# A minibinder interface with high-potential iron-sulfur protein

The starting design was a helical minibinder of 94 residues, modelled against a high-potential iron-sulfur protein from Pseudomonadota. All structures and outcomes described here were computed, not measured.

Target sequence: MDSTPPPSTDSAVQDSSPAPSAESAAPAAPAKVSQASVQYQIQPKGEQKCGNCVNFIAESNTCKVVDGQISPEGWCTLWAQKA

Starting design: GSSDSAEQDVQELLRALKALTREIRDKKQAGAPEAAEELARKIAAAAEARFEQIVRDNPEVKERYLEKFELEIEAITVIAAADAEELFEEVQRM

Predicted complex (target, then binder):
Amino acid sequence: MDSTPPPSTDSAVQDSSPAPSAESAAPAAPAKVSQASVQYQIQPKGEQKCGNCVNFIAESNTCKVVDGQISPEGWCTLWAQKA
Amino acid sequence: GSSDSAEQDVQELLRALKALTREIRDKKQAGAPEAAEELARKIAAAAEARFEQIVRDNPEVKERYLEKFELEIEAITVIAAADAEELFEEVQRM
Repeated sequence: MDSTPPPSTDSAVQDSSPAPSAESAAPAAPAKVSQASVQYQIQPKGEQKCGNCVNFIAESNTCKVVDGQISPEGWCTLWAQKA
Repeated sequence: GSSDSAEQDVQELLRALKALTREIRDKKQAGAPEAAEELARKIAAAAEARFEQIVRDNPEVKERYLEKFELEIEAITVIAAADAEELFEEVQRM
């Protein structure tokens, strides 16, 4: 009375070895924060303005961390004087 | 005087950090955890530079708010980290 339990299957698949998900890991980083979260305003705060801020990118009027168009005369709570 | 203005500036920064921590959490939940972590590092660096400049001439404001500021920086950094849910579960059990 010989019952042969078939050791079935296909556990020997190698499709997970070839390093699958890491290569598509980062879509372009769209992630910037809203202007409301940093209390962005269109006017400067005294002498503090985006135009002299370390985070400001003058070539595109954008910020390293805040989303959207940024006026060089504007200001936000993350303002820090460019060194 | 200027210590009243510095205190207001720190409070504005702390409110912004709380809102930004929520945005980082939302971006991570939307499926962009590496982008959220990088953005959190940029925010923390910007906030530290801002805080330092606010308190440079206001040591009493620095003493009053340094601990709160450090906690907010830690919060946004932890929420962005890959293992943030483990850390939040531990905190919630306290």

Two binder helices lay across a target surface made mostly of loops. On helix 1, D9 and E12 formed salt bridges with target K45, L20 rested against target V33, S37 and V38, and E23 hydrogen-bonded to target S34 and S37. On helix 2, L39 and I43 met target V65, while R50 and Q53 bonded to the backbone near the target's C-terminus. Every mutation below refers to a binder position.

## Helix 1 beside target Q39 and T77

Carrying A16→S/T21→L/A49→R, the modelled complex appeared more stable than the starting design. Binder A16 had simply rested against target T77, whereas serine added hydrogen bonds to target Q39, T77 and the S37 backbone. Binder R49 lay more closely against target A80, and position 21 stayed off the interface. The new hydrogen bonds were a plausible but unisolated cause. This mutant became the parent sequence.

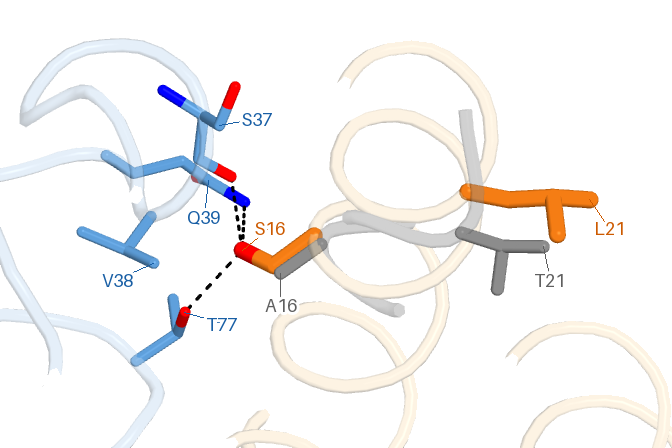
A16→S/T21→L with target S37, V38, Q39 and T77; in the close-ups, old side chains are gray, new ones orange and target residues blue. Here and below, any dashes link polar atoms that lie close in one sampled model; the description keeps to bonds found in a majority of the models.

Introduced into the parent sequence, S16→L/K27→D produced a predicted loss in binding. Leucine exchanged the serine's hydrogen bonds for nonpolar contact with target V38, T77 and L78, and D27 lost the lysine's faint contact with target K32. Binder A19 and L20 also came away from target S37, suggesting that the larger residue displaced helix 1.

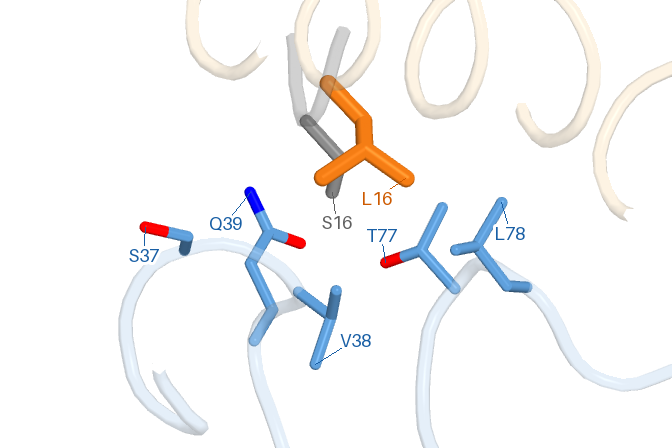
S16→L with target S37, V38, Q39, T77 and L78.

## The target loop from A31 to S34

When Q8→R/A35→E/K42→R was made, predicted binding stayed about level, and the parent sequence was kept. On helix 2, K42 had bonded to the backbone of target A31 and K64, which arginine only grazed. Binder E35 gained contact with target A31, while position 8 remained clear of the target. Either these changes offset each other or the lysine's bonds mattered little.

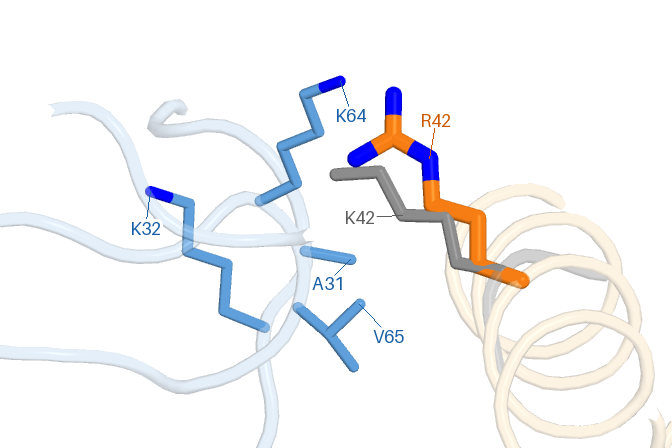
K42→R with target A31, K32, K64 and V65.

E23→D/R49→W/Q53→H was expected to weaken binding greatly. The shorter D23 kept its hydrogen bonds to target S34 and S37 but lay less closely against S34. Binder W49 extended to target Q81, while H53 lost the glutamine's contact with target A80 and its bond to the Q81 backbone. Binder K42 also released target K64, so the damage may have been distributed.

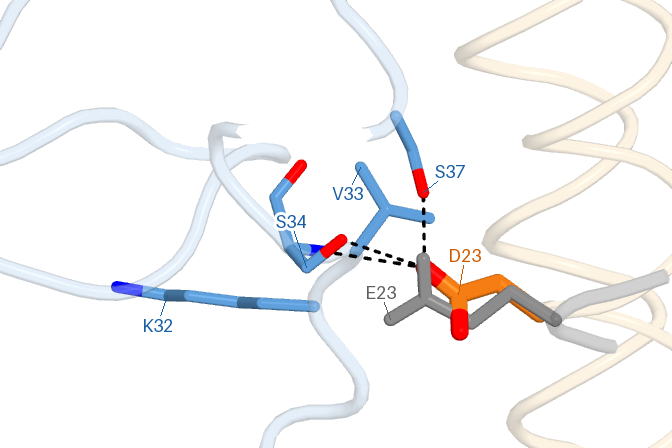
E23→D with target K32, V33, S34 and S37.

## Around target K45 and L78

With E12→M/S16→L/A46→H, the predicted complex appeared far less stable than that of the parent sequence. No reliable binding arrangement emerged, so the new contacts were unknown. Methionine could not replace the salt bridge to target K45, leucine lacked the serine's hydroxyl, and histidine may have crowded the space beside target N55, V65 and L78.

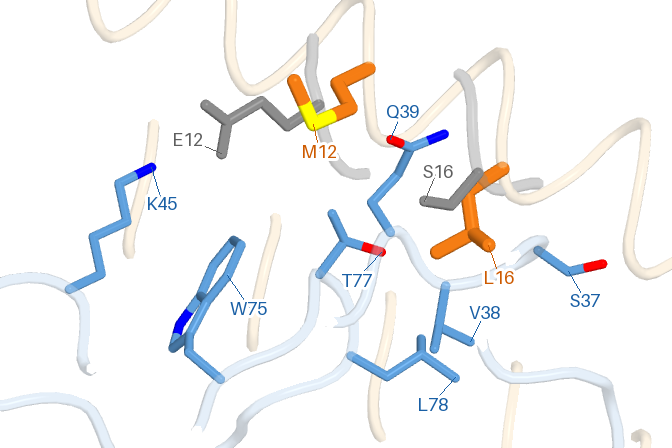
S16→L/E12→M with target residues including Q39, K45, T77 and L78.

## Peripheral positions and target Q81

In the parent sequence, G1→S/K28→R/T77→R produced a predicted gain in binding. These binder positions lay at the N-terminus, in helix 1 and in helix 3, respectively. None touched the target steadily before or after, so the contacts did not explain the gain. The mutant became the new parent sequence.

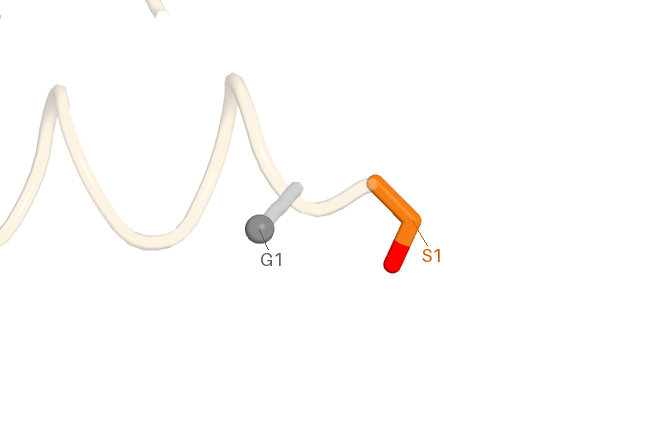
G1→S, with the old binder laid onto the new pose and no target residue near enough to draw.

On making A19→N/Q53→L, computed binding went down. Binder N19 met target S37 much as alanine had. Leucine at 53 retained contact with target A80 but lost Q81, having no amide to bond with its backbone. That loss seemed the likelier cause, and a new contact between binder R49 and target V54 did not make up the difference.

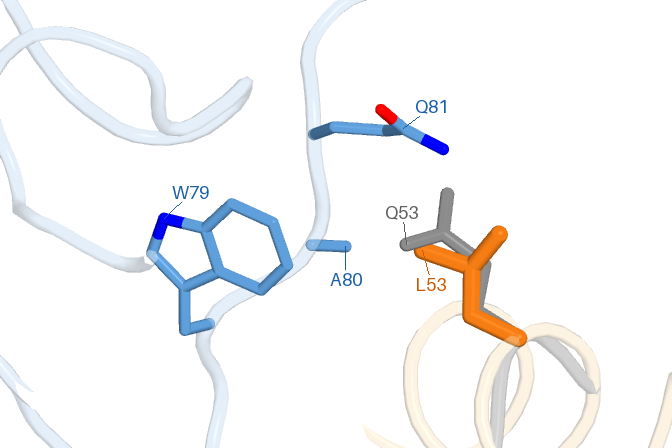
Q53→L with target W79, A80 and Q81.

R15→Q/A30→Y was expected to leave binding essentially as it was, and was not retained. Both arginine and glutamine at 15 only brushed target Q39, and position 30 made no lasting contact with either side chain. These helix 1 sites appeared tolerant of the changes.

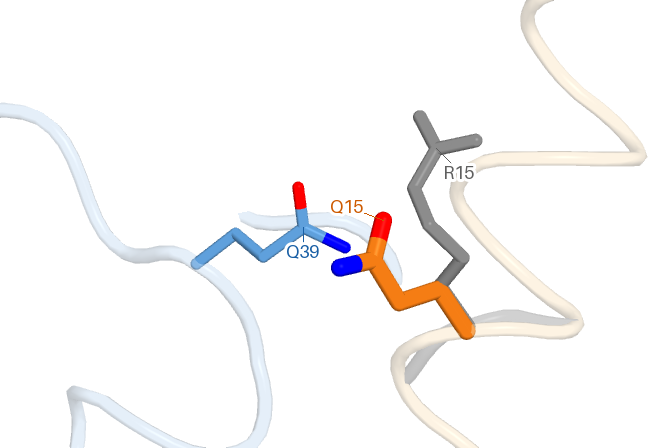
R15→Q with target Q39.

## Binder positions 16, 39 and 42

Carrying S16→A/K42→S, the modelled complex appeared less stable than with the parent sequence. Alanine still touched target T77 but gave up the hydroxyl's hydrogen bonds. Serine at 42 fell short of the target A31 and K64 backbone and only skimmed V65. Since the K42→R mutant had lost those same bonds without net cost, position 16 was the stronger suspect.

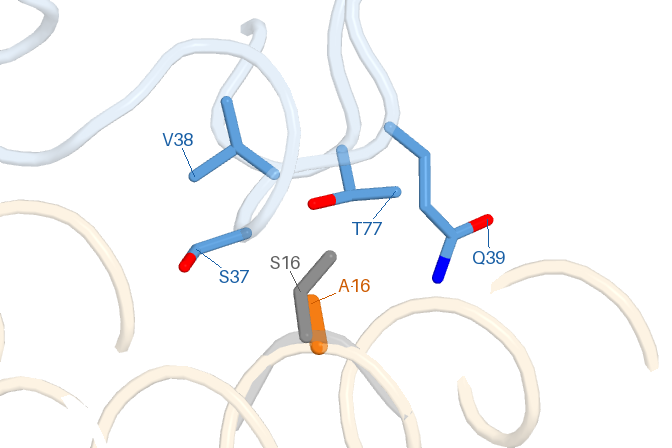
S16→A with target S37, V38, Q39 and T77.

Introducing S16→A/L39→I/A46→S produced a large predicted loss in binding. Binder A16 again lacked the hydrogen bonds and now barely reached the target. The β-branched I39 kept target A31 and K32 but traded V33 for V65, and S46 placed a polar group against the nonpolar target L78. The latter mutations may have compounded the loss of the serine.

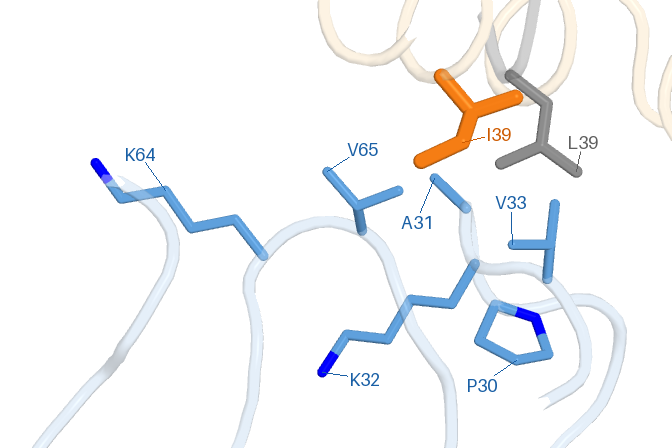
L39→I with target A31, K32, V33 and V65.

When A19→I/L39→F was made, predicted binding fell sharply. Both residues kept their partners: target S37 for position 19, and target A31, K32 and V33 for position 39. Binder K42 lost its backbone hydrogen bonds, however, possibly a sign that the added bulk had altered the fit. The contacts alone did not account for so large a drop.

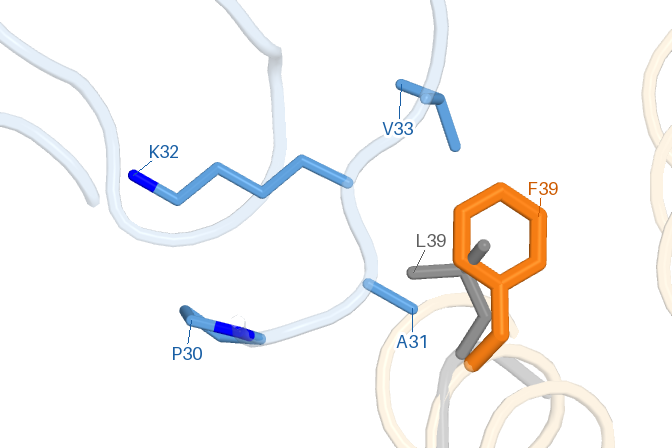
L39→F with target P30, A31, K32 and V33.

L39→K/K42→E was expected to weaken binding severely. Binder K39 lost target A31 and V33 and touched only K32, a residue of like charge. Glutamate at 42 could not donate hydrogen bonds to backbone carbonyls and scarcely reached target K64. The loss of nonpolar cover over target V33 probably contributed.

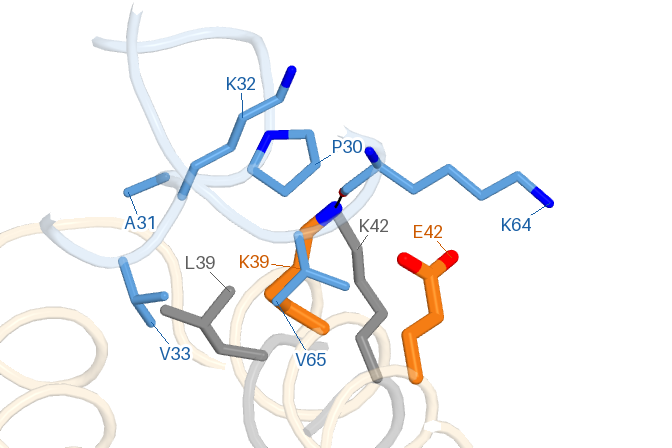
L39→K/K42→E with target A31, K32, V33, K64 and V65.

## Around target V33 and L78

With E23→F/A46→Y/A47→G, the computed complex appeared much less stable, and no dependable placement of the binder was found. Phenylalanine could not reproduce the glutamate's hydrogen bonds to target S34 and S37. Tyrosine may have been too large beside target L78, and glycine could have loosened helix 2.

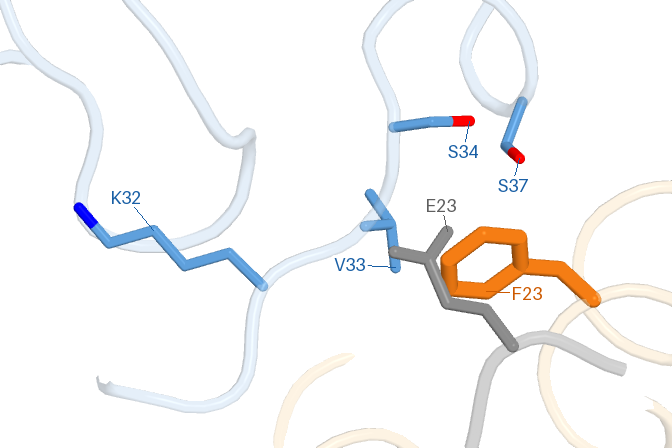
E23→F with target K32, V33, S34 and S37.

Introduced into the parent sequence, I43→L/Q53→A produced a steep loss in predicted binding. Binder L43 kept target V65 but lost V33, and A53 no longer reached target A80 or Q81. Binder K42 also lost its backbone bonds and R50 left target L78, which suggested a poorer seating along much of helix 2.

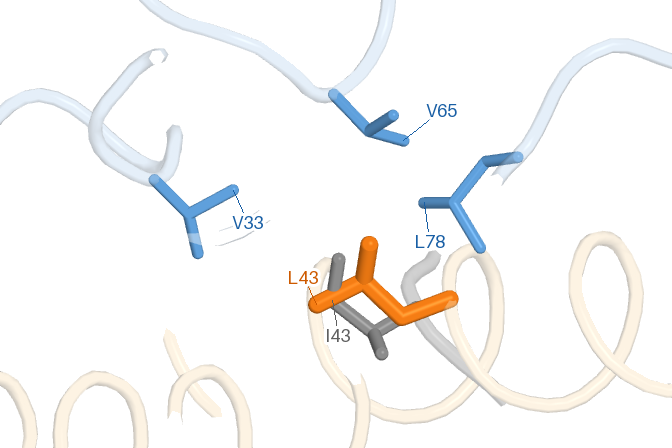
I43→L with target V33, V65 and L78.

On making R15→I/S16→N/L20→R, predicted binding dropped far below that of the parent sequence, and the model gave no trustworthy pose. Arginine put a charge where leucine had covered target V33 and V38, and asparagine may have been too large for the serine's site. Position 15, marginal beside target Q39, seemed less likely to be responsible.

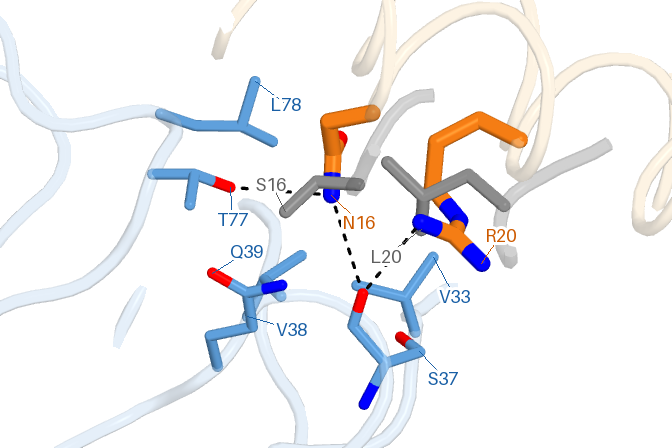
S16→N/L20→R with target V33, S37, V38, Q39 and T77.

## The exposed target backbone

K42→F/R50→V/Q53→Y was expected to weaken binding greatly. The original residues had bonded to the target backbone at A31 and K64, at T77, and at Q81, respectively. Instead, F42 leaned on target V65, V50 kept only L78, and Y53 brushed Q48, W79 and Q81. Nonpolar contact apparently could not replace these bonds, even though the like-charge pairing of binder R50 with target K45 was removed.

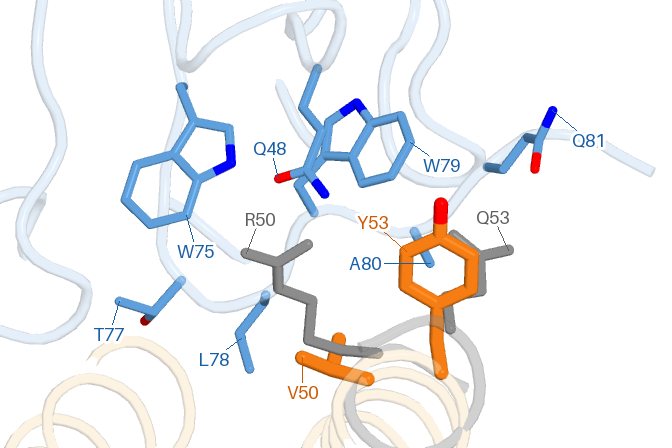
R50→V/Q53→Y with target Q48, T77, L78, W79, A80 and Q81.

## Target A31, V33 and V38

Carrying L20→I/A35→E, the modelled complex appeared more stable than with the parent sequence, and both mutations were kept. Binder I20 retained target V33 and V38 but left S37, while E35 reached target A31. Binder E23 lost its bond to target S37, and A46 its contact with L78. A35→E had also occurred in a neutral mutant, which hinted that isoleucine fitted the valines better, but neither mutation was tested alone.

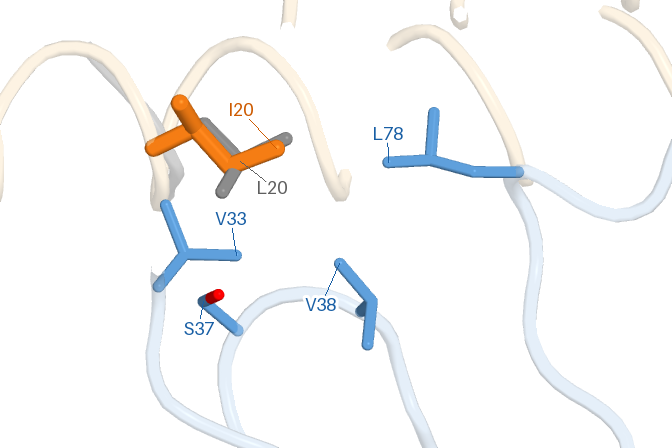
L20→I with target V33, S37, V38 and L78.

## The final design

This mutant was the best overall, with a confidently modelled interface and predicted binding far better than at the start. It carried G1→S/A16→S/L20→I/T21→L/K28→R/A35→E/A49→R/T77→R.

Final design: SSSDSAEQDVQELLRSLKAILREIRDKRQAGAPEEAEELARKIAAAAERRFEQIVRDNPEVKERYLEKFELEIEAIRVIAAADAEELFEEVQRM

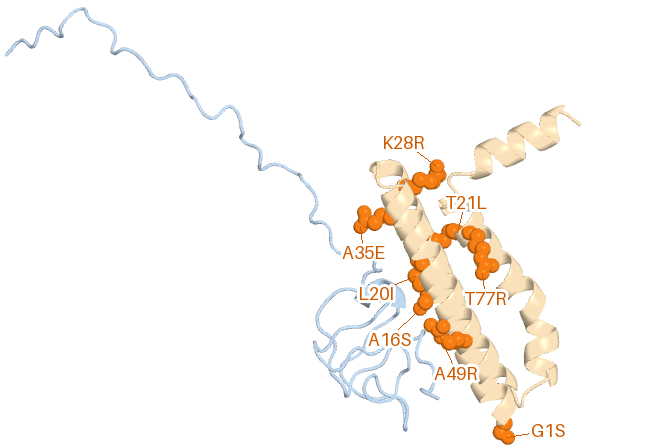
The whole final complex, with the target pale blue, the binder pale orange and side chains that differ from the start as orange spheres.

## What the predictions favored

Because mutations came in groups, these preferences were inferences. The predictions favored aliphatic cover for target V33 and V38, with isoleucine or leucine at binder position 20, leucine at 39 and isoleucine at 43.

Around that patch, they favored polar side chains of suitable reach on the binder: serine at 16 for target S37, Q39 and T77, glutamate at 23 for target S34, and acidic residues at 9 and 12 for target K45. On helix 2, they favored a long basic residue at 42, with arginine at 50 and glutamine at 53 bonding to the target's C-terminal backbone.

The changes to avoid were those that recurred in, or plausibly explained, the mutants predicted to bind less well: a charge at 20 or 39, an aromatic ring at 39, anything larger than alanine at 19 or 46, and replacement of the binder's S16, E23 or Q53.